The target was a DsrE family protein from Actinomycetota.

Target sequence: MKILYLGITGASDPTRASIPLHVAANGSVEAGQECAVVLAGDATELVSRETAERVEGVGVPPAKELFQKLLDHQVPVYV

Starting antibody Fv, with heavy (HC) and light (LC) chains each numbered sequentially: VH: QVQLQQSGPELVKPGASVKISCKASGYDFTKYILSWVKQRPGEGPEWIGRINPRFGSTSSTGKFKDKATLTADKSSNTAYIHLSSLTSEDSAVYFCARPYSGASAFYWGQGTTLTVSS VL: DIQMTQSPASLSASVGEAVTITCRLSENIFFYLAWYQQKQGKSPQLLVYREDNLLEGVPSRFSGSGSGTQFSLKINSLQPEDFGTYYCQHDYSLSVTFGGGTKLEIK

Backbone model:
């Protein structure tokens, strides 16, 4: 079973912006569950290098760290 | 220590098929994707595709979609690339590679030379 | 579609000189950019990952930098062993691309 995570929140709310990335990277990947992430609406800005490097939510890893893990594990990120 | 050991050189005739192997050791084979790269003499590396060994799911560029088939055998920690309908354009060195820390090809196999000759 | 242009395609420089190799991307999107050195007959060797992180064991005369859509590898005080071909590479989701390469010849 594949899981698709949808992100719609941008950098104005760093915690909400990070949650789809975090659950994909530290939830599905760690559980051995195949997944992908779709970023839409305001969340599309998260793929900008400047934005990803400055986004860090409360109680979640920095967005750049989450993207690094997604890349290492071949989790697709669609925009 | 991570190691990717590839099978030896291949000399084949046009129209044949070949299977190149990449045996992984020093890490959990199912935790990282494994990628394949083609490099013709005098040219830069060219990305073929990747496989997730845990699920067997693959992605390949459109150029290689009908040329290369990527598989993995979890029981032997070995990934394979199967190249079909070989032509002289397929003569190249083929590398397997594993990512780490955001680098897509952090660990490299030694390369496998494929020569397609009449 | 992300286009990547590496320049120059070749260059020639003397031992002790500094050189800069550049990669330009068509879009400013999040990705990791890496630099590799390749000697003839060998696999590419990682020098710099995540744009500016020098791999342990790589001489400090190598450095990576980048801003926006433009990234550079600089080699200060060239040594005879630095000749070879250099490649940039980016990885974004399902897309991995290598630059066209820069052949560095030492005079």
């Amino acid at each position: 079973m594949k899981i698709l995570y949808l992100g719609i929140t941008g950098a104005s709310d760093p915690t909400r912006a990070s949650i789809p990335l975090h659950v994909a990277a530290n939830g599905s990947v760690e559980a051995g569950q195949e997944c992908a992430v779709v970023l839409a609406g305001d969340a599309t800005e998260l793929v900008s290098r400047e934005t990803a490097e400055r986004v860090e939510g409360v109680g979640v890893p920095p967005a750049k760290e989450l993207f690094q893990k997604l890349l290492d594990h071949q989790v697709p990120v669609y925009v | 220590q991570v190691q990717l050991q590839q099978s030896g050189p291949e000399l084949v005739k046009p129209g044949a098929s070949v299977k190149i192997s990449c045996k992984a050791s020093g890490y959990d084979f199912t935790k990282y994707i494994l990628s394949w790269v083609k490099q013709r003499p005098g040219e830069g590396p060219e990305w073929i595709g990747r496989i997730n060994p845990r699920f067997g799911s693959t992605s390949s560029t459109g150029k290689f979609k009908d040329k290369a088939t990527l598989t993995a055998d979890k029981s032997s920690n070995t990934a394979y690339i199967h190249l079909s309908s070989l032509t002289s354009e397929d003569s190249a060195v083929y590398f397997c590679a594993r990512p780490y820390s955001g680098a897509s090809a952090f660990y490299w196999g030694q390369g496998t030379t494929l020569t397609v000759s009449s | 579609d992300i286009q990547m242009t590496q320049s120059p395609a070749s260059l020639s420089a003397s031992v002790g000189e500094a050189v800069t190799i550049t990669c330009r991307l068509s879009e400013n999107i999040f990705f990791y950019l890496a630099w590799y050195q390749q000697k003839q007959g060998k696999s590419p060797q990682l020098l710099v990952y995540r744009e500016d992180n020098l791999l342990e064991g790589v001489p400090s005369r190598f450095s990576g930098s980048g801003s926006g859509t433009q990234f550079s590898l600089k080699i200060n005080s060239l040594q005879p062993e630095d000749f070879g071909t250099y490649y940039c590479q980016h990885d974004y989701s399902l897309s991995v691309t290598f630059g066209g390469g820069t052949k560095l010849e030492i005079k």

All structures and binding effects here are model predictions, and experiments might show otherwise.

HC F55N/LC F30S made binding less likely, by the model, and the variant could not be placed reliably on the target. HC F55 in CDR-H2 had covered target G32, Q33 and E34. LC F30 in CDR-L1 had rested against target V47, R49, A52 and F67, with a backbone hydrogen bond to V47. Replacing both rings with small polar groups probably removed too much buried surface, so the starting design remained the template.

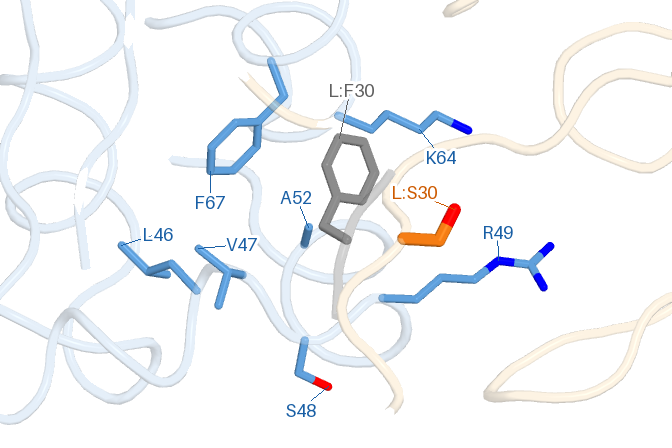
LC F30S, overlaid on the earlier pose near target V47, R49, A52 and F67, with the old side chain gray, the new one orange and target residues blue. Here and below, any dashes link polar atoms that lie close in one sampled model; the description keeps to bonds found in a majority of the models.

HC Y100M/LC I29V left predicted binding about the same and was not kept. In CDR-H3, tyrosine had only grazed target D72, and methionine found no lasting partner. At LC 29, valine preserved isoleucine's hydrophobic contact with target V47.

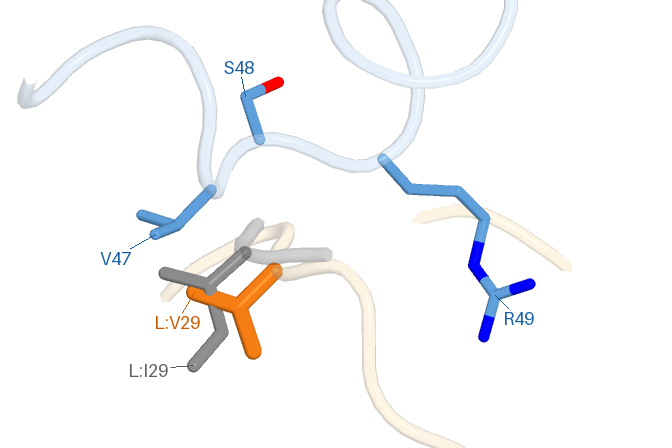
LC I29V beside target V47, S48 and R49.

The predicted effect of LC F31Y/D91L was neutral, leaving the template unchanged. LC F31 had lacked a stable contact, whereas tyrosine formed a backbone hydrogen bond with target R49. However, the bond between HC G102 and target D72 disappeared, perhaps offsetting that gain. Position 91 in CDR-L3 only brushed target L71, whether acidic or hydrophobic.

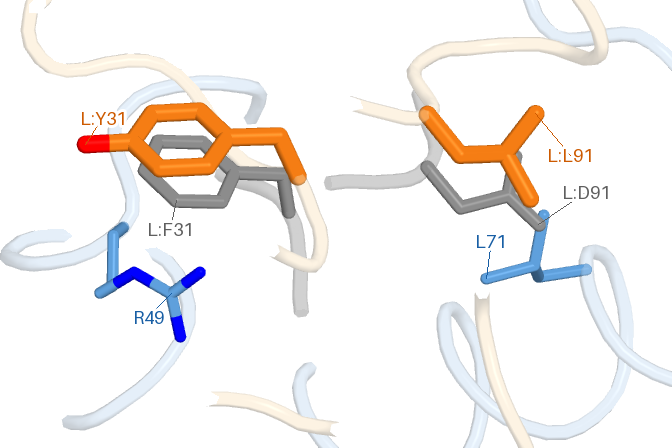
LC F31Y/D91L with target R49 and L71.

LC I29V alone was no more or less likely to bind, by the model, and was set aside. The shorter side chain loosened its hold on target V47, but LC F31 came into contact with that residue and may have compensated.

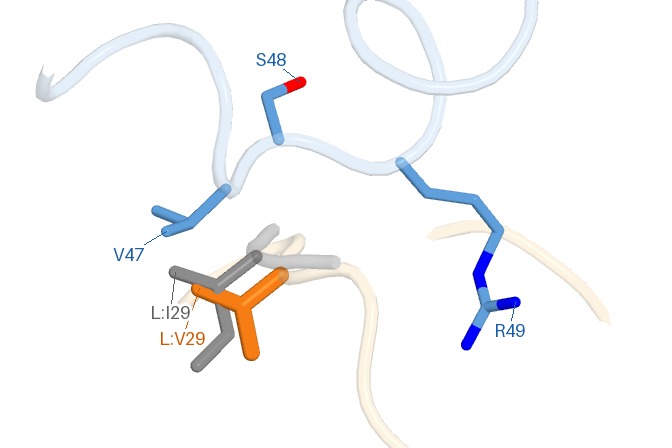
LC I29V next to target V47, S48 and R49.

With LC F31Y/L94M, the prediction hardly moved, and the template stayed. Tyrosine again gained the backbone hydrogen bond to target R49. In CDR-L3, methionine lay against target P76 as leucine had, a like-for-like hydrophobic exchange.

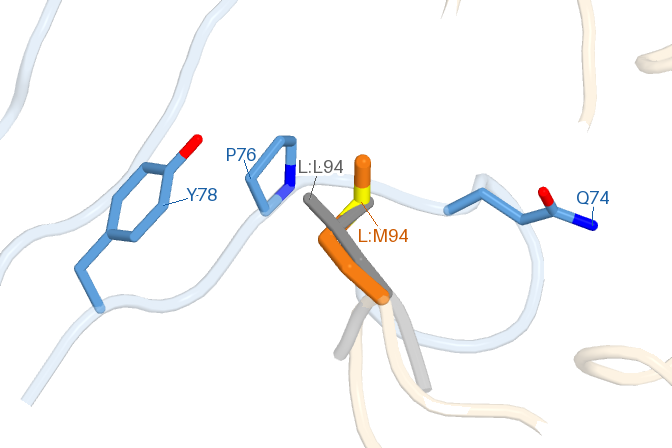
LC L94M near target Q74, P76 and Y78.

LC F30G/Y92L had a positive predicted effect and became the template. Glycine gave up the ring's broad contacts, only skimming target V47, S48 and R49, while neighbouring LC F31 took over the backbone bond to V47 and the contact with A52. In CDR-L3, leucine settled against target V77, which tyrosine had scarcely reached. Glycine's flexibility may have let CDR-L1 reseat, or leucine may have fitted the hydrophobic surface better; the two were not separated.

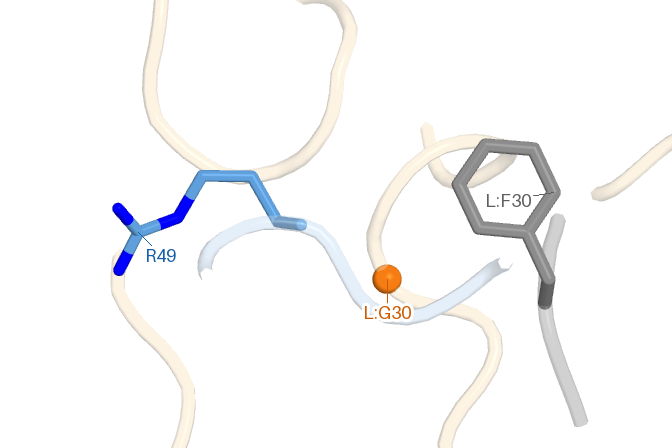
LC F30G near target R49, with the old binder overlaid on the new pose.

LC G30E was far less likely to bind, by the model, and was dropped. Glycine's light contact with target V47 to R49 gave way to a complex with no dependable arrangement. Phenylalanine had been tolerated here earlier, so bulk alone seems an unlikely cause. A negative charge near target E50, or lost backbone freedom, could have been responsible.

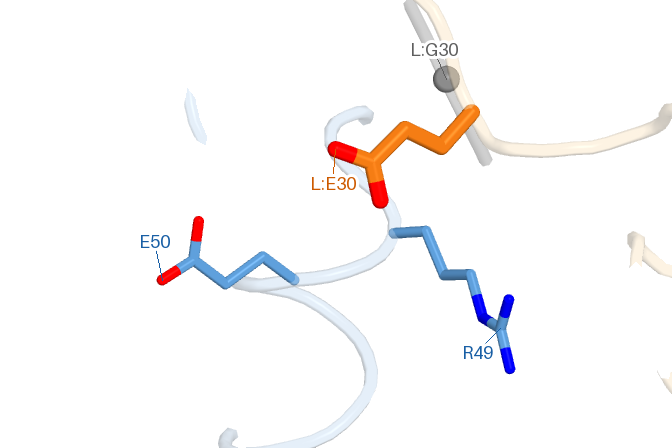
LC G30E with target R49 and E50.

For LC N53R in CDR-L2, the predicted effect was negative, and the template was retained. Asparagine had sat at the fringe of target E53, but arginine ended up near target K64, where like charges probably repelled. LC F31 and Y32 also lost their interactions with target V47, and LC D52 its contact with target R49.

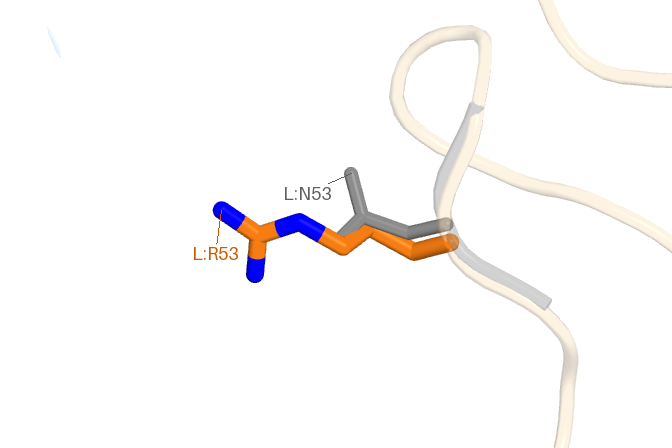
LC N53R, with the old binder overlaid on the new pose and no target residue close enough to draw.

LC R50F/L92F lowered the modelled likelihood of binding and was discarded. LC R50 in CDR-L2 had formed a salt bridge with target E53 and a hydrogen bond with Q68; phenylalanine could only lean against Q68. At LC 92, the ring reached target V47 as well as V77, but LC F31 lost its backbone bond to V47. The added nonpolar contact apparently did not repay the polar losses.

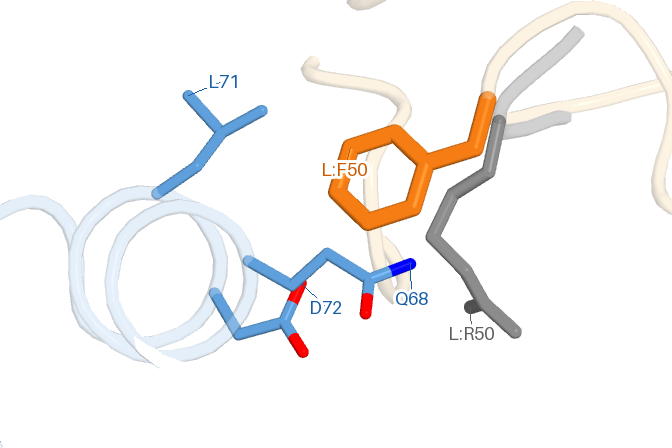
LC R50F near target Q68, L71 and D72, with the old binder overlaid on the new pose.

HC I51K in CDR-H2 was more likely to bind, by the model, and was carried forward. Isoleucine had made marginal contact with target Q74, and lysine made none consistently. LC R50 also lost its salt bridge with target E53, and LC D91 its contact with target L71. These contacts do not explain the improvement.

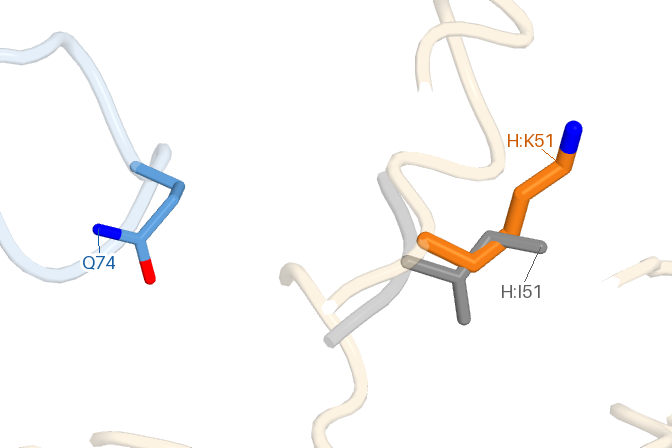
HC I51K near target Q74.

LC S93T in CDR-L3 gave a negative predicted effect and was not adopted. Serine had paired its backbone with target V77 and lain against Y78, whereas threonine simply pressed against V77. Its extra methyl group may have disturbed the close backbone approach. Hydrogen bonds appeared elsewhere, to target Q74 and E50, but LC F31 and Y32 let go of target V47.

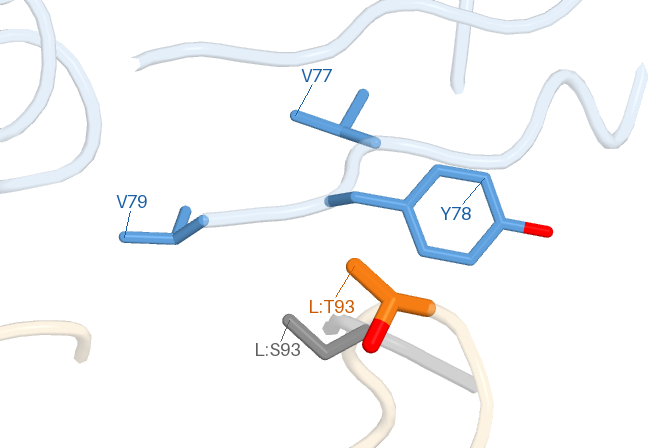
LC S93T with target V77, Y78 and V79.

HC A103W/LC I29T made the design less likely to bind in the model, so the template stood. Alanine in CDR-H3 had just reached target L71, while tryptophan lay across Q74 and P76. Threonine kept isoleucine's contact with target V47. The binder shifted, possibly to accommodate the large ring, and CDR-L1 lost its backbone bond to target V47 and its contacts with K64 and F67.

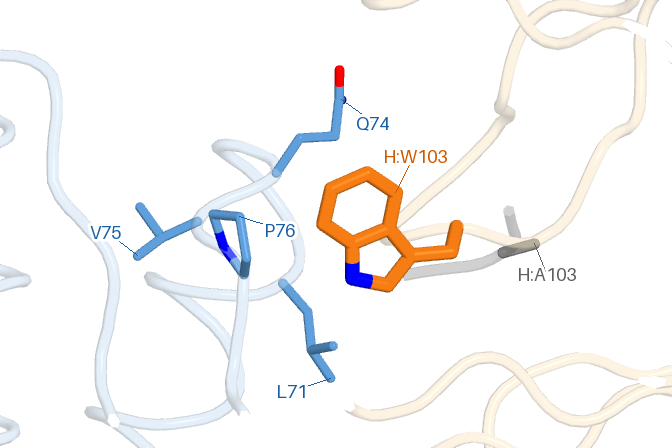
HC A103W near target L71, Q74, V75 and P76, with the old binder overlaid on the new pose.

The predicted effect of HC R50N/P99R was positive, making this variant the template. Asparagine in CDR-H2 abandoned arginine's contact with target Q74. In CDR-H3, proline's contact with target D72 was replaced by arginine's faint one with Q74. The benefit was plausibly indirect: HC K31 and I33 gained backbone hydrogen bonds to target Q74, and LC L92 paired its backbone with target V77, although LC F31 lost its bond to V47.

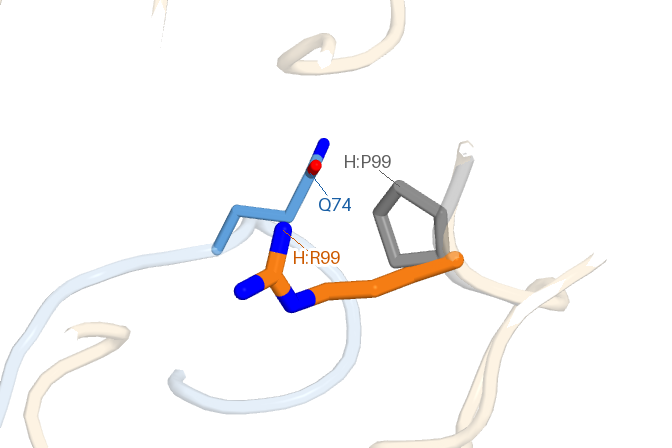
HC P99R near target Q74, with the old binder overlaid on the new pose.

LC F31Y/E51A raised the modelled likelihood of binding, and both substitutions entered the template. The ring at LC 31 moved from target Q68 and L71 to R49, while alanine in CDR-L2 gave up glutamate's salt bridge with that arginine. LC I29 switched from target V47 to V79, and HC G102 regained its backbone bond to target D72. Since F31Y had appeared in neutral variants earlier, its value may have depended on E51A or on the intervening substitutions.

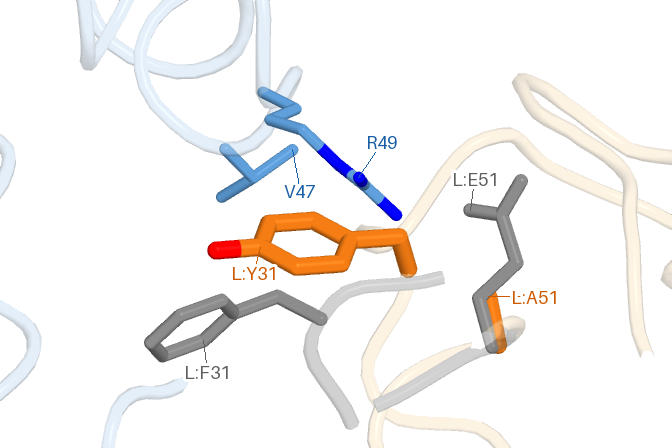
LC F31Y/E51A near target V47 and R49, with the old binder overlaid on the new pose.

HC N50R/LC L94M was less likely to bind, by the model, and was rejected. Unlike asparagine, the restored arginine reached the target, hydrogen bonding to Y78, and methionine kept leucine's contacts with target Q74 and P76. Nothing in these contacts accounts for the decline, though L94M's earlier tolerance casts suspicion on the arginine.

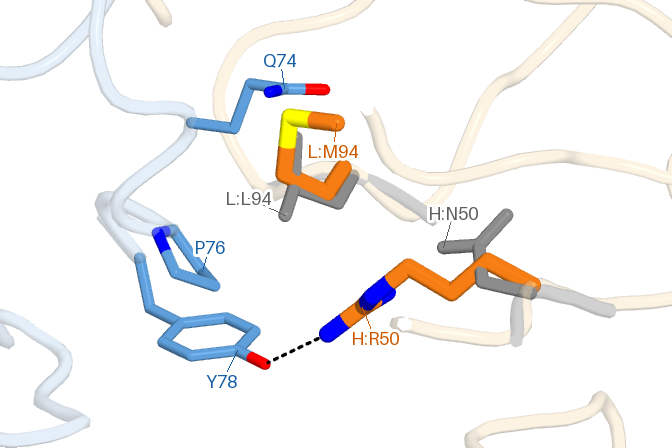
HC N50R/LC L94M with target Q74, P76 and Y78.

HC N50R/S101E had a strongly negative predicted effect, and the template was kept. Arginine again added a hydrogen bond to target Y78. Glutamate in CDR-H3, like serine, only grazed target D72, but may have been repelled by its charge. HC F55 also lost contact with target G32 and Q33, and LC I29 moved from target V79 back to V47.

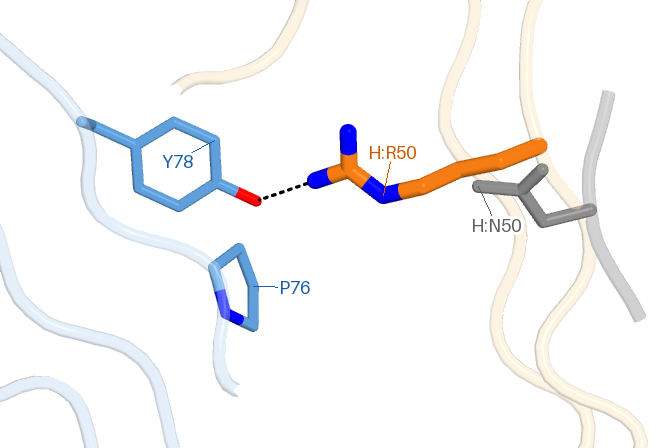
HC N50R near target P76 and Y78.

The best design carried HC R50N/I51K/P99R and LC F30G/F31Y/E51A/Y92L. By the model, it was far more likely to bind than the starting design, and its interface was predicted with confidence.

Final sequence: VH: QVQLQQSGPELVKPGASVKISCKASGYDFTKYILSWVKQRPGEGPEWIGNKNPRFGSTSSTGKFKDKATLTADKSSNTAYIHLSSLTSEDSAVYFCARRYSGASAFYWGQGTTLTVSS VL: DIQMTQSPASLSASVGEAVTITCRLSENIGYYLAWYQQKQGKSPQLLVYRADNLLEGVPSRFSGSGSGTQFSLKINSLQPEDFGTYYCQHDLSLSVTFGGGTKLEIK

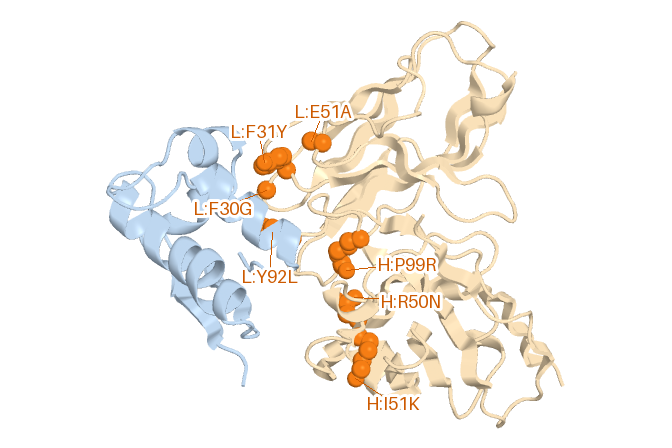
The final complex, with the target pale blue, the binder pale orange and side chains that differ from the start as orange spheres.

For this target, the predictions favored backbone hydrogen bonds supported by modest hydrophobic side chains. Along the target's C-terminal stretch, LC L92 paired with V77, LC S93 lay against Y78, LC L94 covered Q74 and P76, and LC I29 met V79. The backbones of HC K31 and I33 held target Q74, and that of HC G102 held Q68 and D72. Aromatic rings served at HC F55 over target G32 to E34, LC Y32 against L71, and LC Y31 against R49. HC S57 supplied a hydroxyl for target E34, and LC D52 a negative charge for R49. Glycine at LC 30 and lysine at HC 51 belonged to the favored design despite offering little direct contact.

The predictions argued against glutamate at LC 30, arginine at LC 53 and threonine at LC 93, each tested alone. Evidence from paired substitutions also counted against glutamate at HC 101, tryptophan at HC 103, restoring arginine at HC 50, and replacing LC R50 or HC F55. An added contact was often not enough to improve predicted binding, especially when backbone bonds were lost elsewhere.